# Designing a minibinder against a PemK/MazF family toxin from Tractidigestivibacter

## The surface being covered

The target is a type II toxin-antitoxin system toxin of the PemK/MazF family, a family whose members typically cut RNA. The binder is a 71-residue minibinder. It covers a patch made of the target's first residues (M1 to I4), the strand and loop from K18 to Y28, and the stretch from P51 to S56. The patch mixes positive charge (R2, K18, R27) with greasy or aromatic surface (P3, P51, F53). Everything here is computed, not measured: complexes were predicted as structures, and binding effects were judged from those models.

Target sequence: MRPIVIIDERVSAVVAAKVTSAVPQERYLYCELADWQVEGLLRPSRAQVVPLFQVSRADVLRDTPLGTLTERDRVALQAALNAADGQGL

Starting design: MKIKYEAQIEDDNGGAVYPEVEAESSDEAIKKALKILKKLKKNDPKRYKRVELWLFNMEDNTLVYYLDDEQ

Here is the predicted structure of the unmutated complex.
Amino acid sequence: MRPIVIIDERVSAVVAAKVTSAVPQERYLYCELADWQVEGLLRPSRAQVVPLFQVSRADVLRDTPLGTLTERDRVALQAALNAADGQGL
Amino acid sequence: MKIKYEAQIEDDNGGAVYPEVEAESSDEAIKKALKILKKLKKNDPKRYKRVELWLFNMEDNTLVYYLDDEQ
């Protein structure tokens, strides 16, 4: 299982945020997942919102992403993405 | 022409290392990343017994390789 959050689906590729429990790095931006436990993660985790990454759509379909984020984590993630976009990040 | 790739090698306790490799192809980058992982496992086998390896092309942020190494 690959811990990612799908951000945008395109014809041949998916833009996603990496989900990680590693200690945050200053060069990246993150959104903490408040409800990581209910969301099926084993440890407190965060979504990396800068940079996002892309991966082939075929690879995503074979590797099921995490289940549904809670509403508050979806809202927080969208706010973090909007803030990063507004800053040109 | 060589491009930069970033390997992100995460242990199972919140630690990670982020080595950069330069390569002319994704196949070469994968080989270099796996060699780094092998050296890490040799030098600190307890820490790197179970790892996740992510390999990104830094030019376009494409995930070119993923490994969930269950021992």

In the starting design, binder strand 1 set E6 against target R27 and E10 against target K18, both as salt bridges. Binder strand 3 laid W54 and F56 on target F53. Binder strand 4 ran beside target Q54, and its Y66 reached target M1 and R2. This was the first working design.

## Strand 4 and the loop before it

The first design carried the substitutions N61G and Y66H, both on binder strand 4. It was a poorer predicted binder. N61 had rested against target P51 while its backbone hydrogen-bonded with Q54's; G61 kept only the backbone bond. H66 stayed against target R2 and hydrogen-bonded to it, but the tyrosine's bond to the M1 backbone was gone. Glycine has no side chain to cover P51, which probably contributed, though the two changes were not separated.

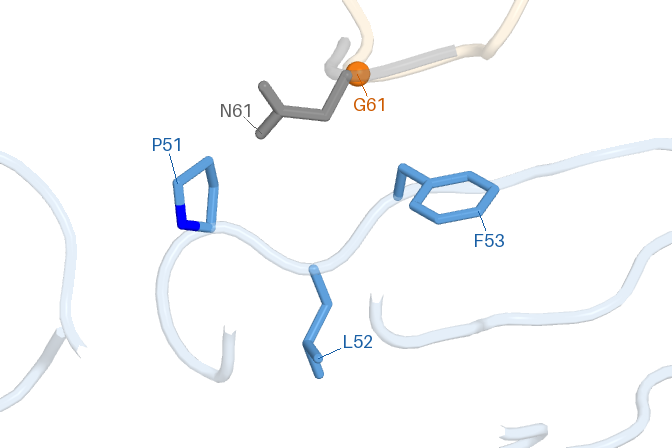
Binder N61G, old side chain gray and new one orange, with target P51, L52 and F53 in blue. Dashes in these pictures mark polar contacts in a single prediction; the text counts only contacts that most of the models share.

Next came E52Q on strand 3 with D60E in the loop before strand 4. Predicted binding was unchanged. E52 had only grazed target M1 and P3, and Q52 still grazed P3. The D60 backbone hydrogen bond to target Q54 disappeared, as did some neighboring contacts, including W54 against F53. Why those losses cost nothing is not clear from the contacts. The working design stayed as it was.

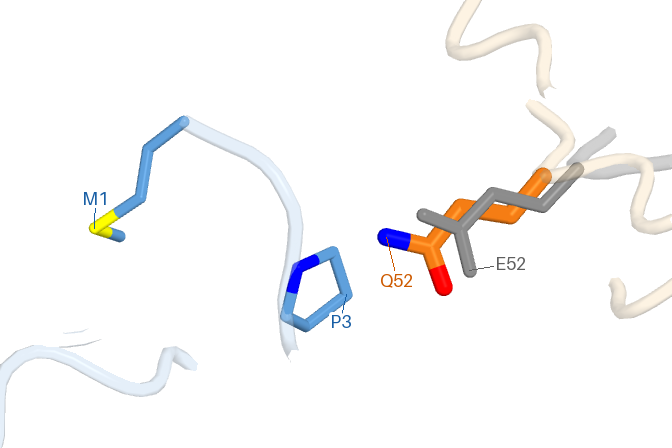
Binder E52Q beside target M1 and P3.

The substitutions T62Y and D68K, both on strand 4, were then made together. This design is computed to be favorable, and it became the working design. T62 had offered target Q54 a hydrogen bond. Y62 instead lay across Q54, V55 and S56, and its side chain hydrogen-bonded to the S56 backbone. The larger aromatic side chain probably helped by covering more of the target. K68 touched M1 as lightly as D68 had, so its share is unknown. Elsewhere, N61 now also met F53, and the D12 backbone hydrogen-bonded to target R43.

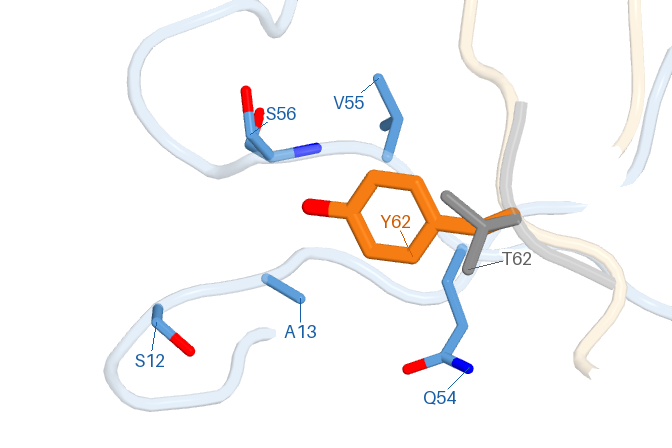
Binder T62Y with target S12, A13, Q54, V55 and S56.

## The acids of strand 1 and the aromatic patch of strand 3

In the next design, E6W and E10R replaced both strand 1 acids. The predicted effect was strongly negative, and the model no longer placed the binder with confidence. In the working design, E6 paired with target R27 and hydrogen-bonded to Y28, while E10 paired with K18, hydrogen-bonded to T20 and sat against A22. Tryptophan carries no charge for R27, and arginine would bring a positive charge toward K18, a likely source of repulsion.

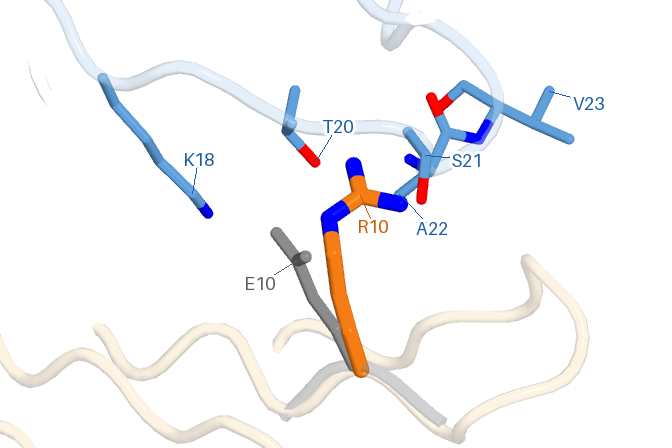
Binder E10R, laid onto the working design's pose, with target K18, T20, S21, A22 and V23.

W54F on strand 3 and L63N on strand 4 were tried as a pair. The modelled interaction became much weaker, again without a reliable placement. W54 had spanned target P3, I4, K18 and F53, and L63 had covered R2, F53 and V55. Both substitutions shrink or remove nonpolar surface, which plausibly matters beside F53, but the pair cannot say which mattered more.

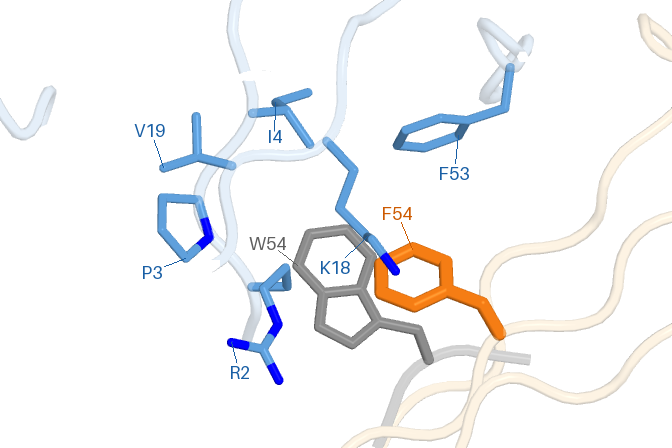
Binder W54F with target R2, P3, I4, K18, V19 and F53.

## The Y18 loop and its neighbors

Y18W, in a binder loop, was combined with D60L. Together they made a far poorer predicted binder. W18 kept the contact that Y18 had made with target Q25, so the contacts at that position do not explain the drop. L60 lost the backbone hydrogen bond to Q54, and nearby N61 came away from P51 and F53, while W54 lost its contact with F53. The damage appeared mainly around F53, but its cause is unresolved.

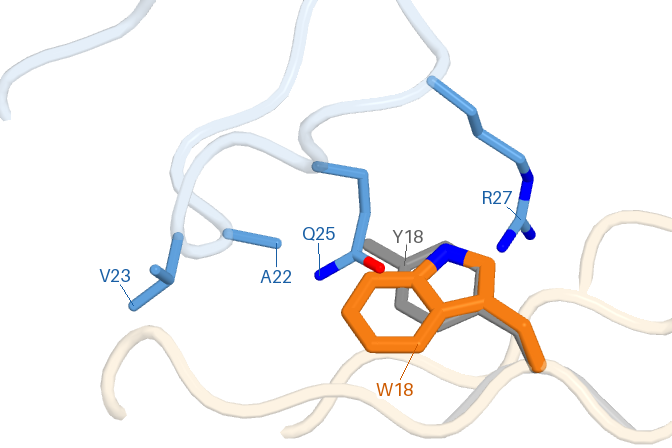
Binder Y18W with target A22, V23, Q25 and R27.

Next, E10Y and N61F put aromatic side chains on strands 1 and 4. Predicted binding was greatly reduced, and neither new residue could be placed with confidence. E10 had held target K18 through charge; N61 had touched P51 and F53 while its backbone bonded with Q54. Tyrosine cannot supply the negative charge that faced K18, a likely part of the loss. Whether the bulk of F61 also hurt cannot be told.

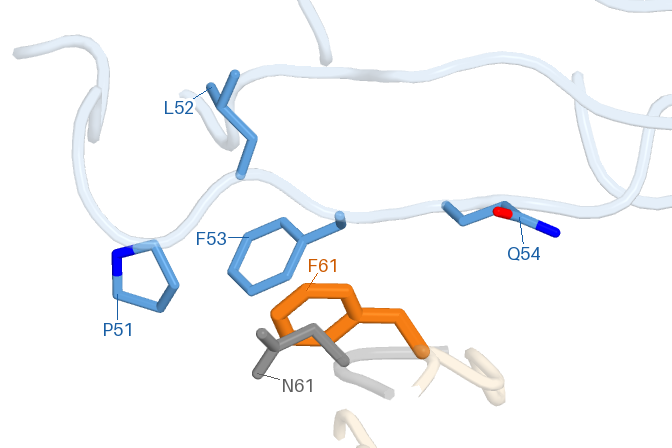
Binder N61F with target P51, L52, F53 and Q54.

A smaller side chain came next at the same strand 1 position: E10T, together with Y66H. This design is computed to be strongly unfavorable. T10 only brushed target A22, and both the salt bridge to K18 and the hydrogen bond to T20 were lost. H66 kept a slight touch on R2 without the bond to M1. Threonine is neutral and shorter than glutamate, which fits the missing contacts, though Y66H may also have contributed.

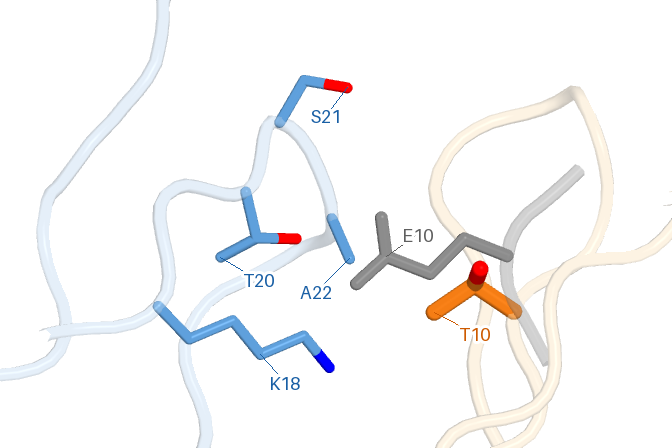
Binder E10T with target K18, T20, S21 and A22.

E10F was paired with D60E. The predicted effect was again strongly negative, and no dependable pose emerged. Phenylalanine offers neither charge for target K18 nor a hydrogen bond for T20. D60E had been part of an unchanged design earlier, which points toward E10F as the larger problem; that is only suggestive, because the earlier design lacked Y62.

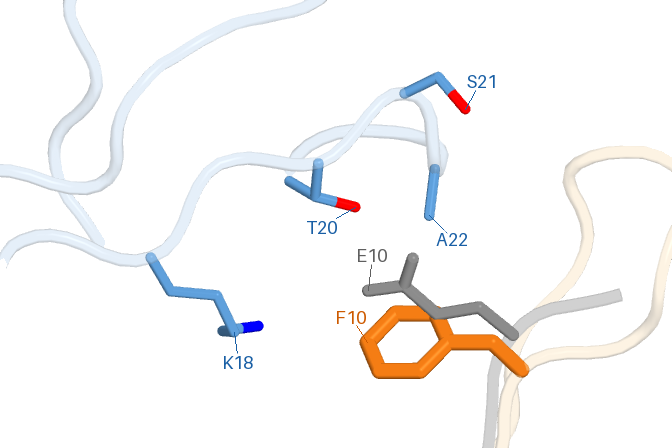
Binder E10F with target K18, T20, S21 and A22.

## The middle of strand 4

N61D and L63I altered two residues that face the target's P51 to V55 stretch. The result was a much poorer predicted binder. Both kept their backbone hydrogen bonds with Q54, but D61 no longer touched P51 or F53, and I63 held F53 while losing R2 and V55. Y62 also let go of V55 and the S56 backbone. A charged aspartate suits nonpolar P51 and F53 less well than asparagine, a plausible but unseparated factor.

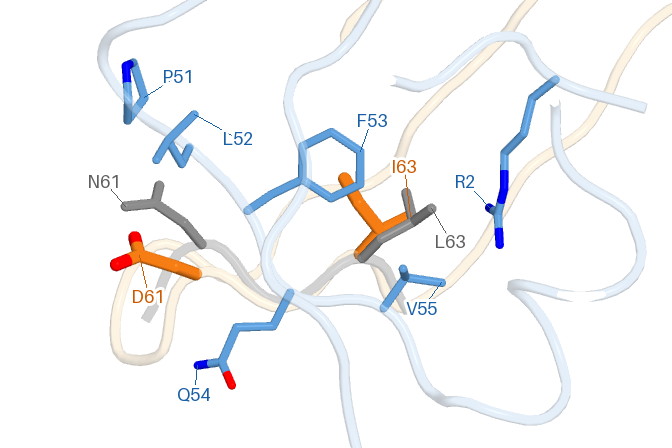
Binder L63I and N61D with target R2, P51, L52, F53, Q54 and V55.

L63I returned, this time with D12E in a binder loop. Modelled binding weakened sharply once more. I63 kept F53, V55 and the backbone bond with Q54, losing only R2. E12 lost the backbone hydrogen bond that D12 had made to target R43. Y62 shifted toward A13 and away from S56. These changes look modest for so large a drop, so the contacts explain it only in part.

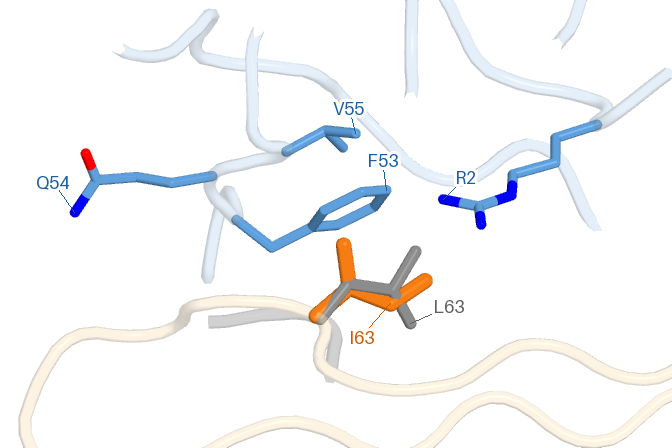
Binder L63I with target R2, F53, Q54 and V55.

The substitutions D60L and Y62S were made next. Predicted binding was reduced. L60 kept its backbone hydrogen bond to target Q54, whereas S62 merely grazed Q54 and gave up V55 and S56. N61 also lost P51 and F53, and L63 lost V55. Serine is far smaller than tyrosine and has no ring to cover this stretch, the likeliest reason, although D60L may have added to the loss.

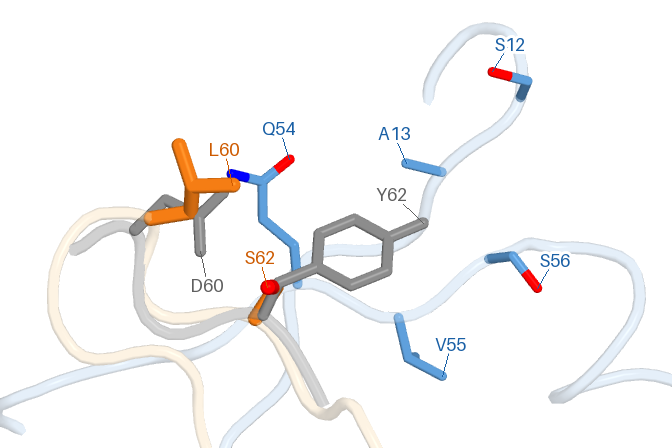
Binder Y62S and D60L with target S12, A13, Q54, V55 and S56.

## Strand 1 again, and the far end of strand 4

E10Q, nearly the same size as glutamate, was tried with Y66D. This was a poorer predicted binder. Q10 still hydrogen-bonded to target K18 and T20 and still sat against A22; only the salt bridge was missing. D66 gained a salt bridge with R2 but lost the bond to the M1 backbone. The missing charge opposite K18 may explain part of the result, with Y66D an untested partner.

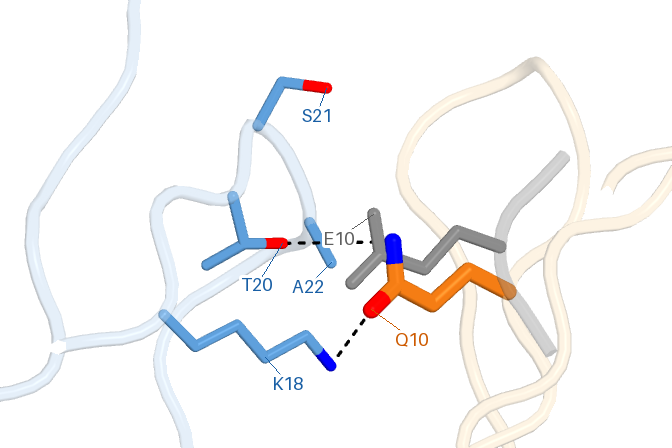
Binder E10Q with target K18, T20, S21 and A22.

Y66L and K68R then changed the end of strand 4. Predicted binding stayed about level, and the working design was kept. L66 still covered target R2 but could not hydrogen-bond to the M1 backbone as Y66 had. R68 made a bond of that kind instead, where K68 had only skimmed M1. One polar contact may have compensated for the other.

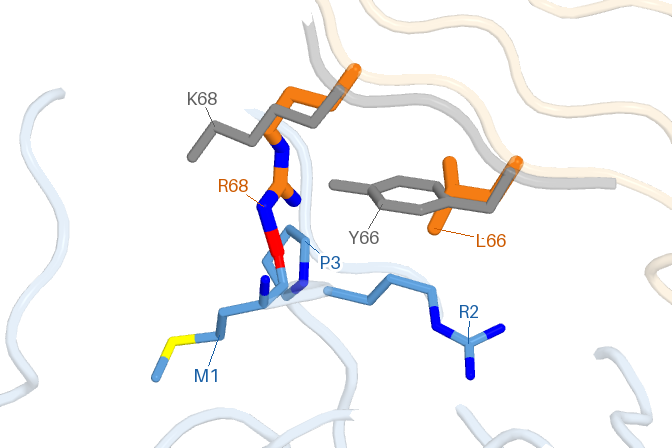
Binder Y66L and K68R with target M1, R2 and P3.

## The loops and the start of strand 1

The next design changed two loop acids, D11Q and D60Y. It is computed to be strongly unfavorable, with no trustworthy placement of either residue. D11 had lain only lightly near target R43, and D60 had bonded to Q54 through its backbone, not its side chain. The earlier contacts therefore give no clear reason for the size of the loss.

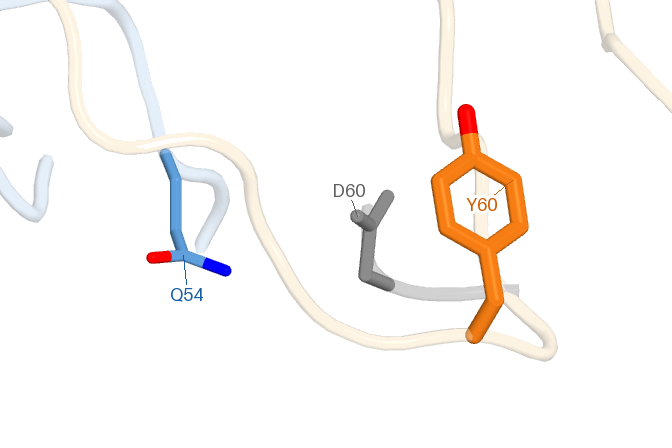
Binder D60Y, laid onto the working design's pose, with target Q54.

Q8R on strand 1 was joined with Y18N in the nearby loop. The modelled interaction became far weaker, and the pose was unreliable. Q8 had hydrogen-bonded to target K18 and Y28, and Y18 had rested against Q25. Arginine brings positive charge toward K18, a probable source of repulsion; the loss of the tyrosine ring may also have counted.

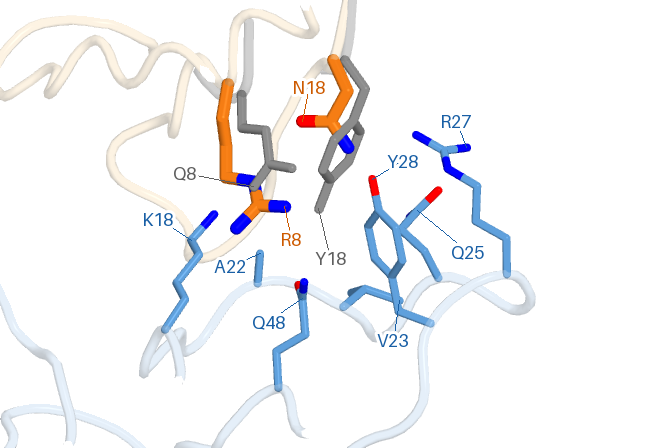
Binder Q8R and Y18N, laid onto the working design's pose, with target K18, A22, V23, Q25, R27, Y28 and Q48.

D12N and E52D made small changes at two edges of the interface. Predicted binding was essentially unchanged. N12 kept the backbone hydrogen bond to target R43, which does not depend directly on the side chain's charge. D52, one carbon shorter than glutamate, no longer held P3. E10 also lost its contact with A22, apparently without a net cost. The working design remained in place.

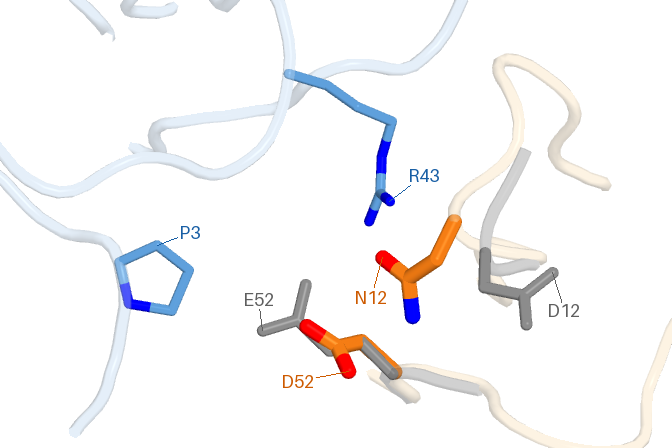
Binder D12N and E52D with target P3 and R43.

Q8H on strand 1 and E70R near the binder's end were then combined. This was a better predicted binder, and it replaced the working design. H8 kept the hydrogen bonds to target K18 and Y28 and also lay against the Y28 ring, while Y18 regained its contact with Y28. An aromatic side chain beside an aromatic residue is a reasonable explanation. Residue 70 had no lasting contact with the target before or after, so any effect of E70R is unexplained.

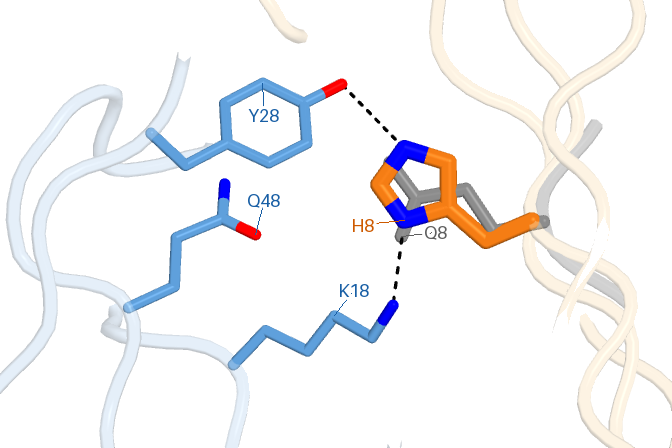
Binder Q8H with target K18, Y28 and Q48.

## The complete interface

The best design overall is this last one. It carries Q8H, T62Y, D68K and E70R relative to the start, and is a better predicted binder than the starting design.

Final design: MKIKYEAHIEDDNGGAVYPEVEAESSDEAIKKALKILKKLKKNDPKRYKRVELWLFNMEDNYLVYYLKDRQ

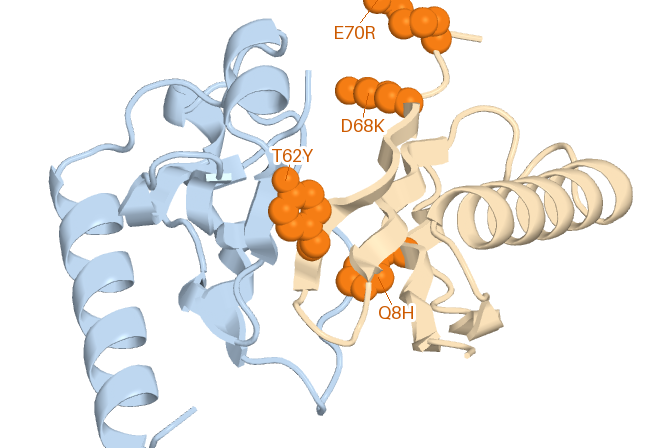
The whole final complex, with the target in pale blue, the binder in pale orange and the side chains that differ from the start as orange spheres.

## What this target wants from a binder

The predictions favor a negative charge facing target K18. E10 supplies it, and every replacement tried there (R, Y, T, F and Q) came in a design with reduced predicted binding. Even glutamine, which kept the hydrogen bonds, was in a poorer design. Each had a partner substitution, so the evidence is consistent rather than clean. E6 likewise pairs with R27, and its one replacement, tryptophan, fell together with E10R.

Beside K18 and Y28, position 8 favors a side chain that can hydrogen-bond and also lie against a ring, as histidine does. Arginine is best avoided there. Y18 is worth keeping, since tryptophan and asparagine both appeared in much poorer designs, though never alone.

Around F53, the predictions favor broad nonpolar cover from W54 and L63. Isoleucine at 63 appeared in two much poorer designs with different partners, so even a close relative of leucine carries risk. Asparagine suits position 61 better than anything tried: glycine, phenylalanine and aspartate all came with losses. At 62, tyrosine is favored over threonine or serine to cover Q54, V55 and S56.

The edges allow more freedom. E52 accepted glutamine and aspartate, and D12 accepted asparagine, without a predicted change. D60E was neutral in the starting design, but leucine and tyrosine at 60 appeared only in poorer designs. At 66, leucine held level alongside K68R, while histidine and aspartate came with losses. The changes at 68 and 70 arrived alongside stronger partners in contact terms, so their own value remains open and would need testing one at a time.